# Fitting a minibinder to a fish interleukin

How does a small protein grip a surface that is partly oily and partly charged? This mostly helical site, on an interleukin family protein from ray-finned fish (Actinopteri), places hydrophobic side chains close to acidic and basic ones. A binder has to cover the former without stranding the latter away from water or a partner.

The target: MESSFIAYSMFICIVLSGLWDAAQGRRLHLGSCKVNIHTHELRHHFQYVRQGMISGDDHKGIRLLRKDVMSSLQATESCCFLSQLLHFYMDTVFISYTSSHSLHRRTTSVLANSFLSISKDLRVCHANAHCECGENTRLQLKSIQTAYEKLDQAAGTVKAIGELDSLLEWIESFQQQ

The starting binder, 70 residues long: GKSVYEQLLELIESYKKQKKEIKEAGTKDAKKKIKEAKKDFKLEHHVKFHVLDDKKEKKEILKEYKEALQ

Backbone model:
Amino acid sequence: MESSFIAYSMFICIVLSGLWDAAQGRRLHLGSCKVNIHTHELRHHFQYVRQGMISGDDHKGIRLLRKDVMSSLQATESCCFLSQLLHFYMDTVFISYTSSHSLHRRTTSVLANSFLSISKDLRVCHANAHCECGENTRLQLKSIQTAYEKLDQAAGTVKAIGELDSLLEWIESFQQQ
Amino acid sequence: GKSVYEQLLELIESYKKQKKEIKEAGTKDAKKKIKEAKKDFKLEHHVKFHVLDDKKEKKEILKEYKEALQ
């Protein structure tokens, strides 16, 4: 009885702690820059377009967001990389995306607004000089932009949105630390 | 929940208030802050606006949006 009660109580505490974390967002440590990112909510919204974007990507041999590149970034580079990548999605991808499907338009609007909110939080880190772009980071971002520009606009936006799994996975890897 | 039409009206009013507050504060970086606020406003308006389907609502929002940018 006591062992079962303790195990049951610990299990309930773990579940409640998980629910609390999902409700509050998770703190992301990008070097000395700290932001709260609601990756659970981002994944929830992304799921409404995910399958359509992945199946609609006719250029699967091309990868914009490479895991080996993103995992190799130092903590100080990660802040600048995230900030610039969010601007790439907002200023180039989401602004160019069109769809006759109302749910897809609504979903991408929510994702773009969420990215804008995160970008505004990162501006505080830039103002405090905690978010510097090194040459490696600039080269990797240029490579992404160049690969995107080789695609026509419709194909590029579909591919870039379909790769949001990679971005979210990378963000979540910092939240686990 | 609020409709996208209502969200756009609130967004426009929020931008006008933000711009007024920056001008009234009169800080050295006011022009930079207004430029950033305007860029954010245009982006958020753009992504919400293409969600609207009602032609009357679109026309009303575009009028308010253009006035806010002046």

The binder's second helix provides most of the interface, and every residue numbered above 70 here belongs to the target. All structures, and all judgments of whether binding rises, falls or holds, are computed rather than measured. Each variant is compared with the parent sequence, the best design up to that point.

## 1. Isoleucine in place of Leu43

Applied to this binder, isoleucine in place of Leu43 is predicted to be neutral for binding. Both isomers rest against the target's Met90, which seems indifferent to where the side chain branches. Leucine stays.

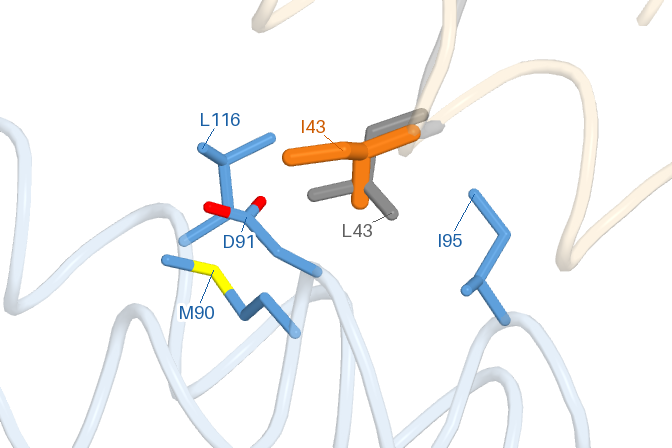
Isoleucine in place of Leu43, with the old side chain gray, the new one orange, and target residues Met90, Asp91, Ile95 and Leu116 blue. Here and below, any dashes link polar atoms that lie close in one sampled model; the description keeps to bonds found in a majority of the models.

## 2. Isoleucine in place of His46

With isoleucine in place of His46, the parent sequence is expected to remain much the better binder. Histidine lies against the target's Ile95 and hydrogen bonds to its backbone. The variant cannot be placed reliably, plausibly because a hydrocarbon side chain cannot supply that bond.

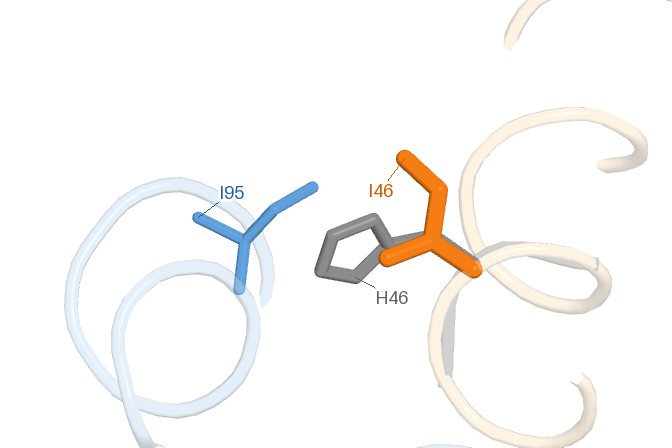
Isoleucine in place of His46, overlaid on the parent's pose beside target Ile95.

## 3. Glutamine in place of Asp40

Glutamine in place of Asp40 produces far looser predicted binding. Aspartate touches the target's Leu116 and forms a salt bridge with Arg123. The variant's position on the target is uncertain, but losing the negative charge is a likely cause.

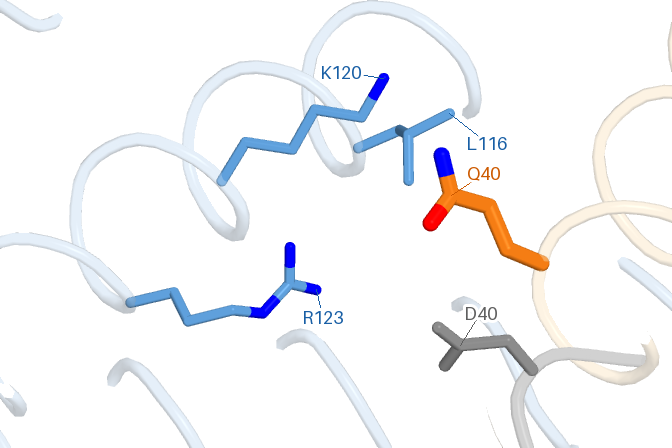
Glutamine in place of Asp40, with target Leu116, Lys120 and Arg123.

## 4. Isoleucine in place of Glu36

Isoleucine in place of Glu36 likely makes a tighter binder, according to the prediction. Glutamate has no steady contact with the target, and isoleucine only grazes Arg123. So light a touch does not readily explain the gain. Ile36 joins the parent sequence.

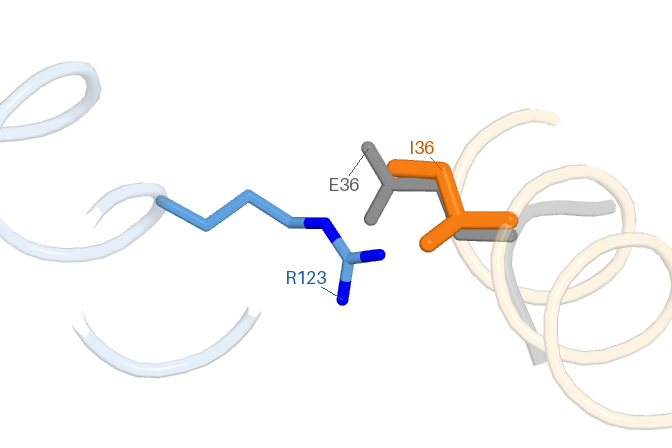
Isoleucine in place of Glu36, with target Arg123.

## 5. Serine in place of Val51

Versus the parent sequence, serine in place of Val51 is predicted to bind far worse. Valine nestles against the target's Arg105 and Arg106, whose side chains have hydrocarbon stems beneath their charged tips. Serine may be too small and polar to cover them, and no dependable binding arrangement emerges.

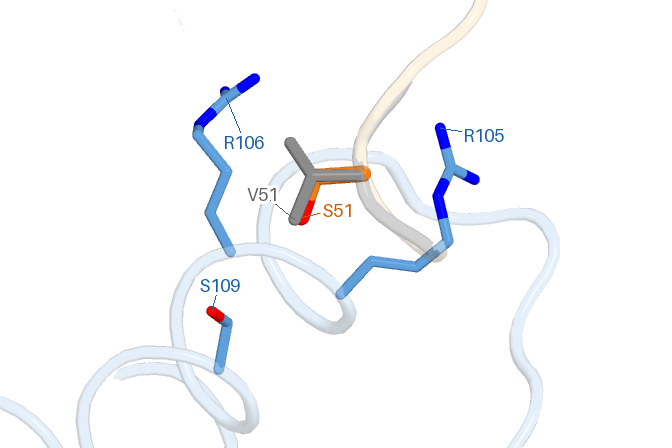
Serine in place of Val51, overlaid on the parent's pose near target Arg105, Arg106 and Ser109.

## 6. Leucine in place of His50

Leucine in place of His50 is predicted to benefit binding. Histidine contacts the target's Thr98 and Arg105, and its backbone hydrogen bonds to Arg105. Leucine keeps these interactions and also reaches Tyr97, in a target loop.

Elsewhere, the binder's Leu43 gains Phe94 and Ile95, and Lys39 settles against Asp91, while Asp40 loses Lys120 and Val51 loses Arg105. The benefit may therefore reflect a reseated helix as well as the new loop contact. Leu50 is carried forward.

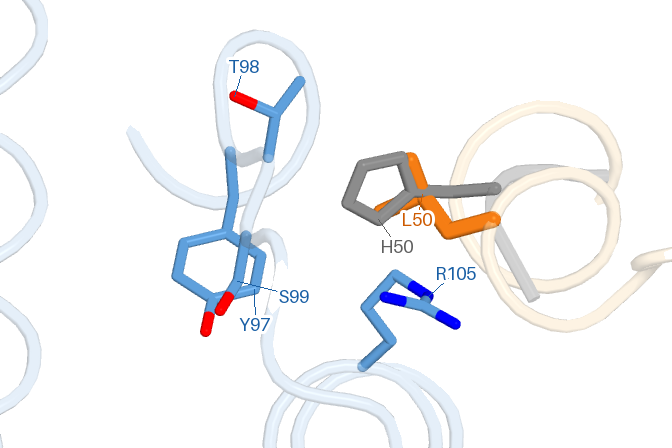
Leucine in place of His50, with target Tyr97, Thr98, Ser99 and Arg105.

## 7. Serine in place of Val47

With serine in place of Val47, the parent sequence is roughly matched in predicted binding. Valine sits against the target's Ser109 and Ala112. Serine gives up Ala112 but hydrogen bonds to Asn113 and, through its backbone, to Ser109. Meanwhile the binder's His46 loses its bond to Ile95. Gains and losses appear to cancel, and valine stays.

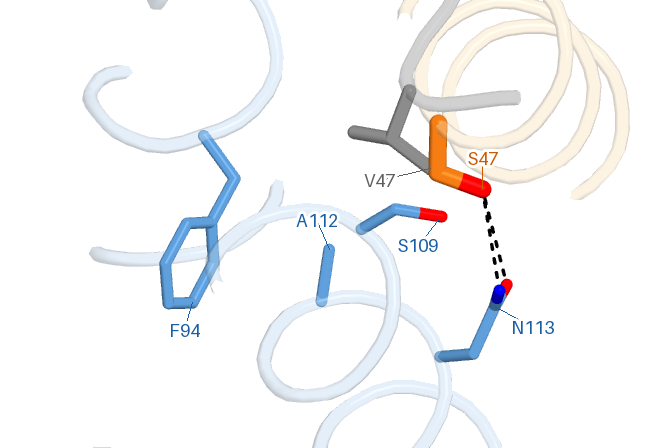
Serine in place of Val47, with target Phe94, Ser109, Ala112 and Asn113.

## 8. Glutamate in place of Val47

Glutamate in place of Val47 produces much looser computed binding, with no trustworthy placement on the target. Valine's neighbors, Ser109 and Ala112, offer no positive charge, so a carboxylate here would probably shed water without adequate compensation.

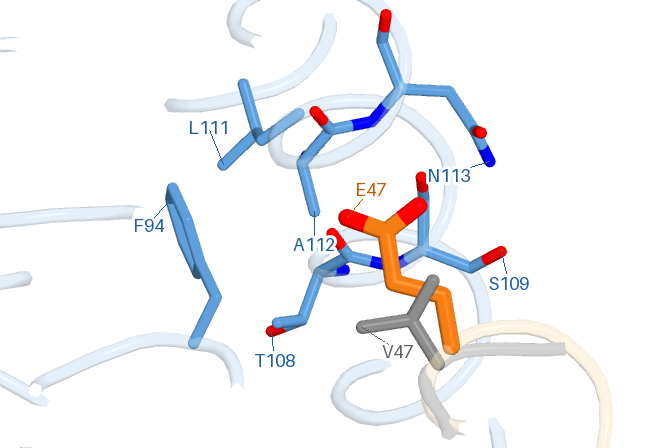
Glutamate in place of Val47, overlaid on the parent's pose near target Phe94, Ser109, Ala112 and Asn113.

## 9. Leucine in place of Asp40

Leucine in place of Asp40 is expected to make a far looser binder. Leucine might suit the target's Leu116, which aspartate touches, but it cannot form the salt bridge with Arg123. As with glutamine, the arrangement of the complex becomes uncertain, again suggesting that the charge matters.

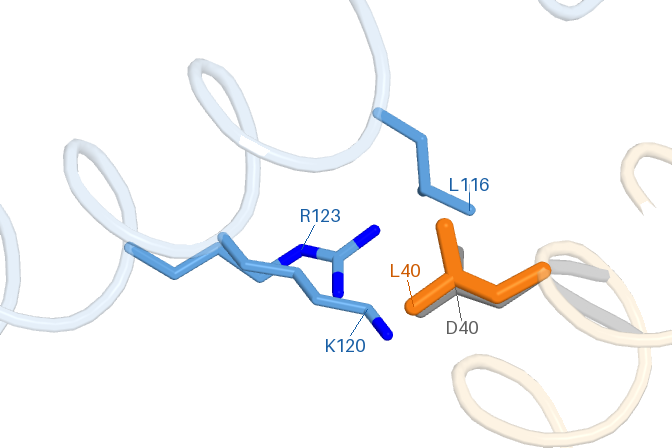
Leucine in place of Asp40, overlaid on the parent's pose near target Leu116, Lys120 and Arg123.

## 10. Glutamine in place of Val47

Versus the parent sequence, glutamine in place of Val47 is predicted to bind much worse. It keeps valine's contacts with the target's Ser109 and Ala112 and adds a backbone hydrogen bond to Ser109. However, the binder's Leu43 comes away from Phe94 and Ile95, and Lys39 loosens against Asp91, although Asp40 regains Lys120. A long polar side chain seems to disturb the neighboring packing while offering little in return.

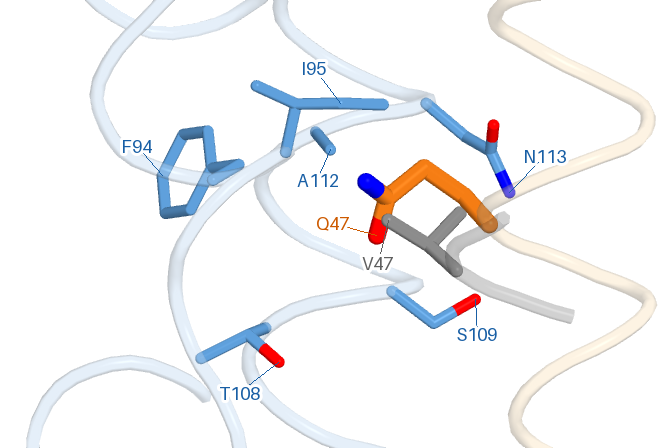
Glutamine in place of Val47, with target Phe94, Ile95, Ser109, Ala112 and Asn113.

## 11. Phenylalanine in place of Lys48

Applied to this binder, phenylalanine in place of Lys48 is predicted to be strongly detrimental. Lysine only brushes the target's Ser109, yet the variant finds no reliable position. The contacts do not explain this; a rigid ring may fit poorly at the edge of the interface.

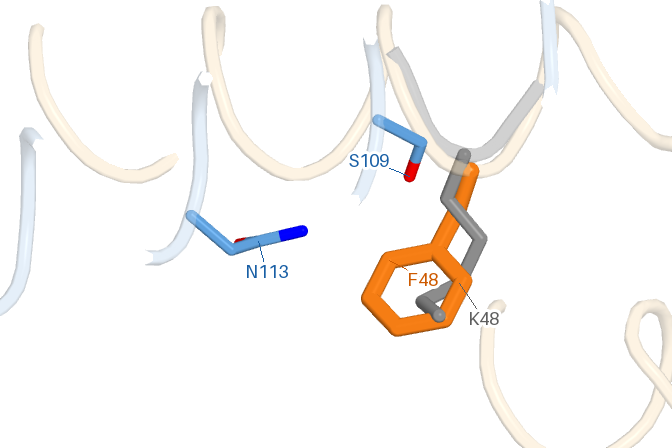
Phenylalanine in place of Lys48, overlaid on the parent's pose near target Ser109 and Asn113.

## 12. Phenylalanine in place of Val47

With phenylalanine in place of Val47, the parent sequence is predicted to be outperformed. Valine reaches only the target's Ser109 and Ala112. Phenylalanine keeps Ala112, extends to Met90, Phe94, Ile95 and Asn113, and hydrogen bonds to Ser109 through its backbone.

Its neighbors adjust: the binder's Leu43 trades Phe94 for Leu116, Asp40 trades Leu116 for Lys120, and Lys39 no longer lies snugly against Asp91. The ring apparently fills a hydrophobic hollow that valine and serine leave open and that glutamate and glutamine are too polar to suit. Phe47 is carried forward.

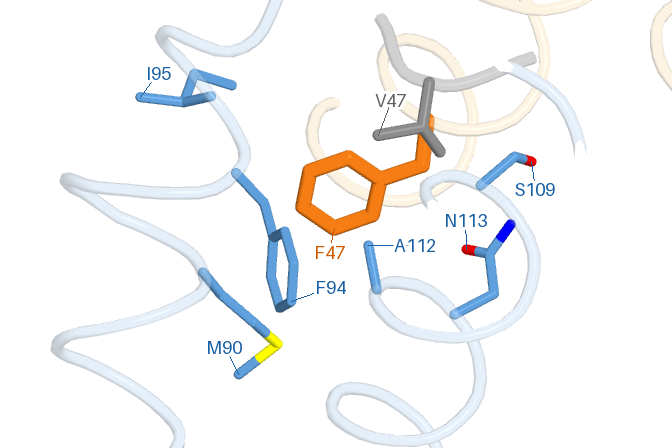
Phenylalanine in place of Val47, with target Met90, Phe94, Ile95, Ser109, Ala112 and Asn113.

## 13. Asparagine in place of Leu50

Asparagine in place of Leu50 produces about equivalent predicted binding. Leucine leans on the target's Tyr97, whereas asparagine hydrogen bonds to that residue's backbone. The bond to Arg105 survives, while the binder's Glu44 loses Leu116. Engaging Tyr97, which histidine did not do, may matter more than the chemistry used. Leucine stays.

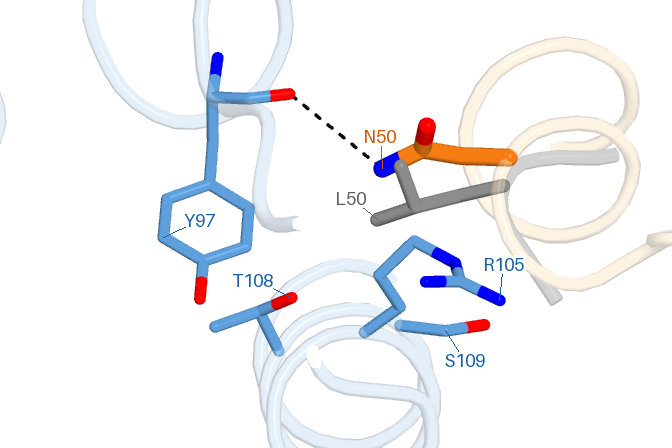
Asparagine in place of Leu50, with target Tyr97, Arg105, Thr108 and Ser109.

## 14. Valine in place of Ile36

Valine in place of Ile36 is expected to make the binder neither tighter nor looser. In the current parent, isoleucine rests against the target's Arg123, and valine does the same, so the extra carbon seems dispensable. Isoleucine stays.

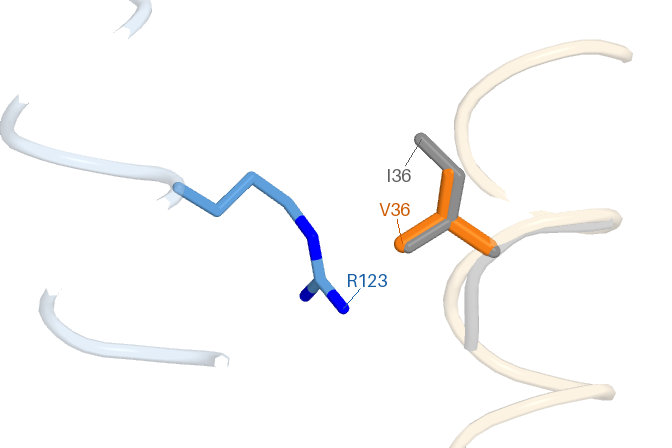
Valine in place of Ile36, with target Arg123.

## 15. Tyrosine in place of Asp40

Versus the parent sequence, tyrosine in place of Asp40 is predicted to bind worse. Aspartate contacts the target's Lys120 and pairs with Arg123. Tyrosine spreads across His87, Leu116, Lys120 and Arg123 and hydrogen bonds to Ser119, but the salt bridge is gone. The binder's Phe47 also loses Asn113, and Leu50 loses Tyr97. Broader contact seems to make up only partly for the missing charge, so aspartate stays.

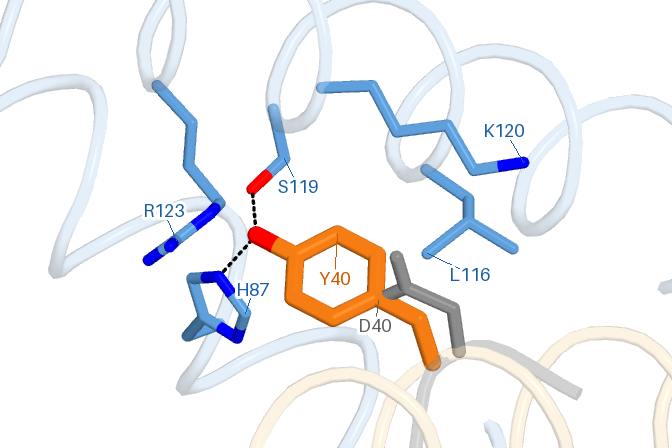
Tyrosine in place of Asp40, with target His87, Leu116, Ser119, Lys120 and Arg123.

## The resulting design

The best design carries three mutations: isoleucine in place of Glu36, phenylalanine in place of Val47 and leucine in place of His50. It is predicted to bind far better than the starting binder, and its interface is modelled with confidence.

Its sequence: GKSVYEQLLELIESYKKQKKEIKEAGTKDAKKKIKIAKKDFKLEHHFKFLVLDDKKEKKEILKEYKEALQ

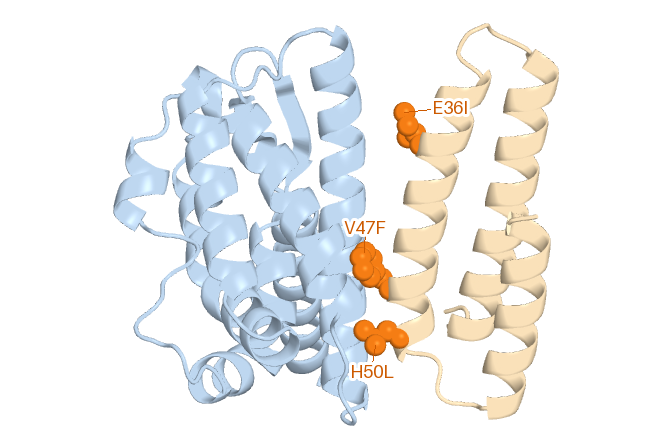
The final complex, with the target pale blue, the binder pale orange and the mutated side chains as orange spheres.

## What this target wants

At the center, the predictions favor a large hydrophobic ring at binder position 47, reaching the target's Met90, Phe94, Ile95 and Ala112. Leucine at 43 covers Met90 and Leu116 beside it, and isoleucine did as well there in the starting binder.

Around that core, they favor aspartate at 40 to pair with the target's Arg123, histidine at 46 to hydrogen bond to the backbone of Ile95, and valine at 51 against Arg106. Position 50 does well with leucine or asparagine engaging Tyr97, and position 36 with isoleucine or valine against Arg123. The binder's Lys39 and Asp53 form salt bridges with Asp91 and Arg105, and Glu44 touches Leu116, though none of these was varied.

The predictions argue against uncharged replacements at 40, long polar or acidic side chains at 47, isoleucine at 46, serine at 51 and phenylalanine at 48. Overall, they favor adding hydrophobic bulk where the target has a hollow to receive it, while keeping the polar partners around its rim.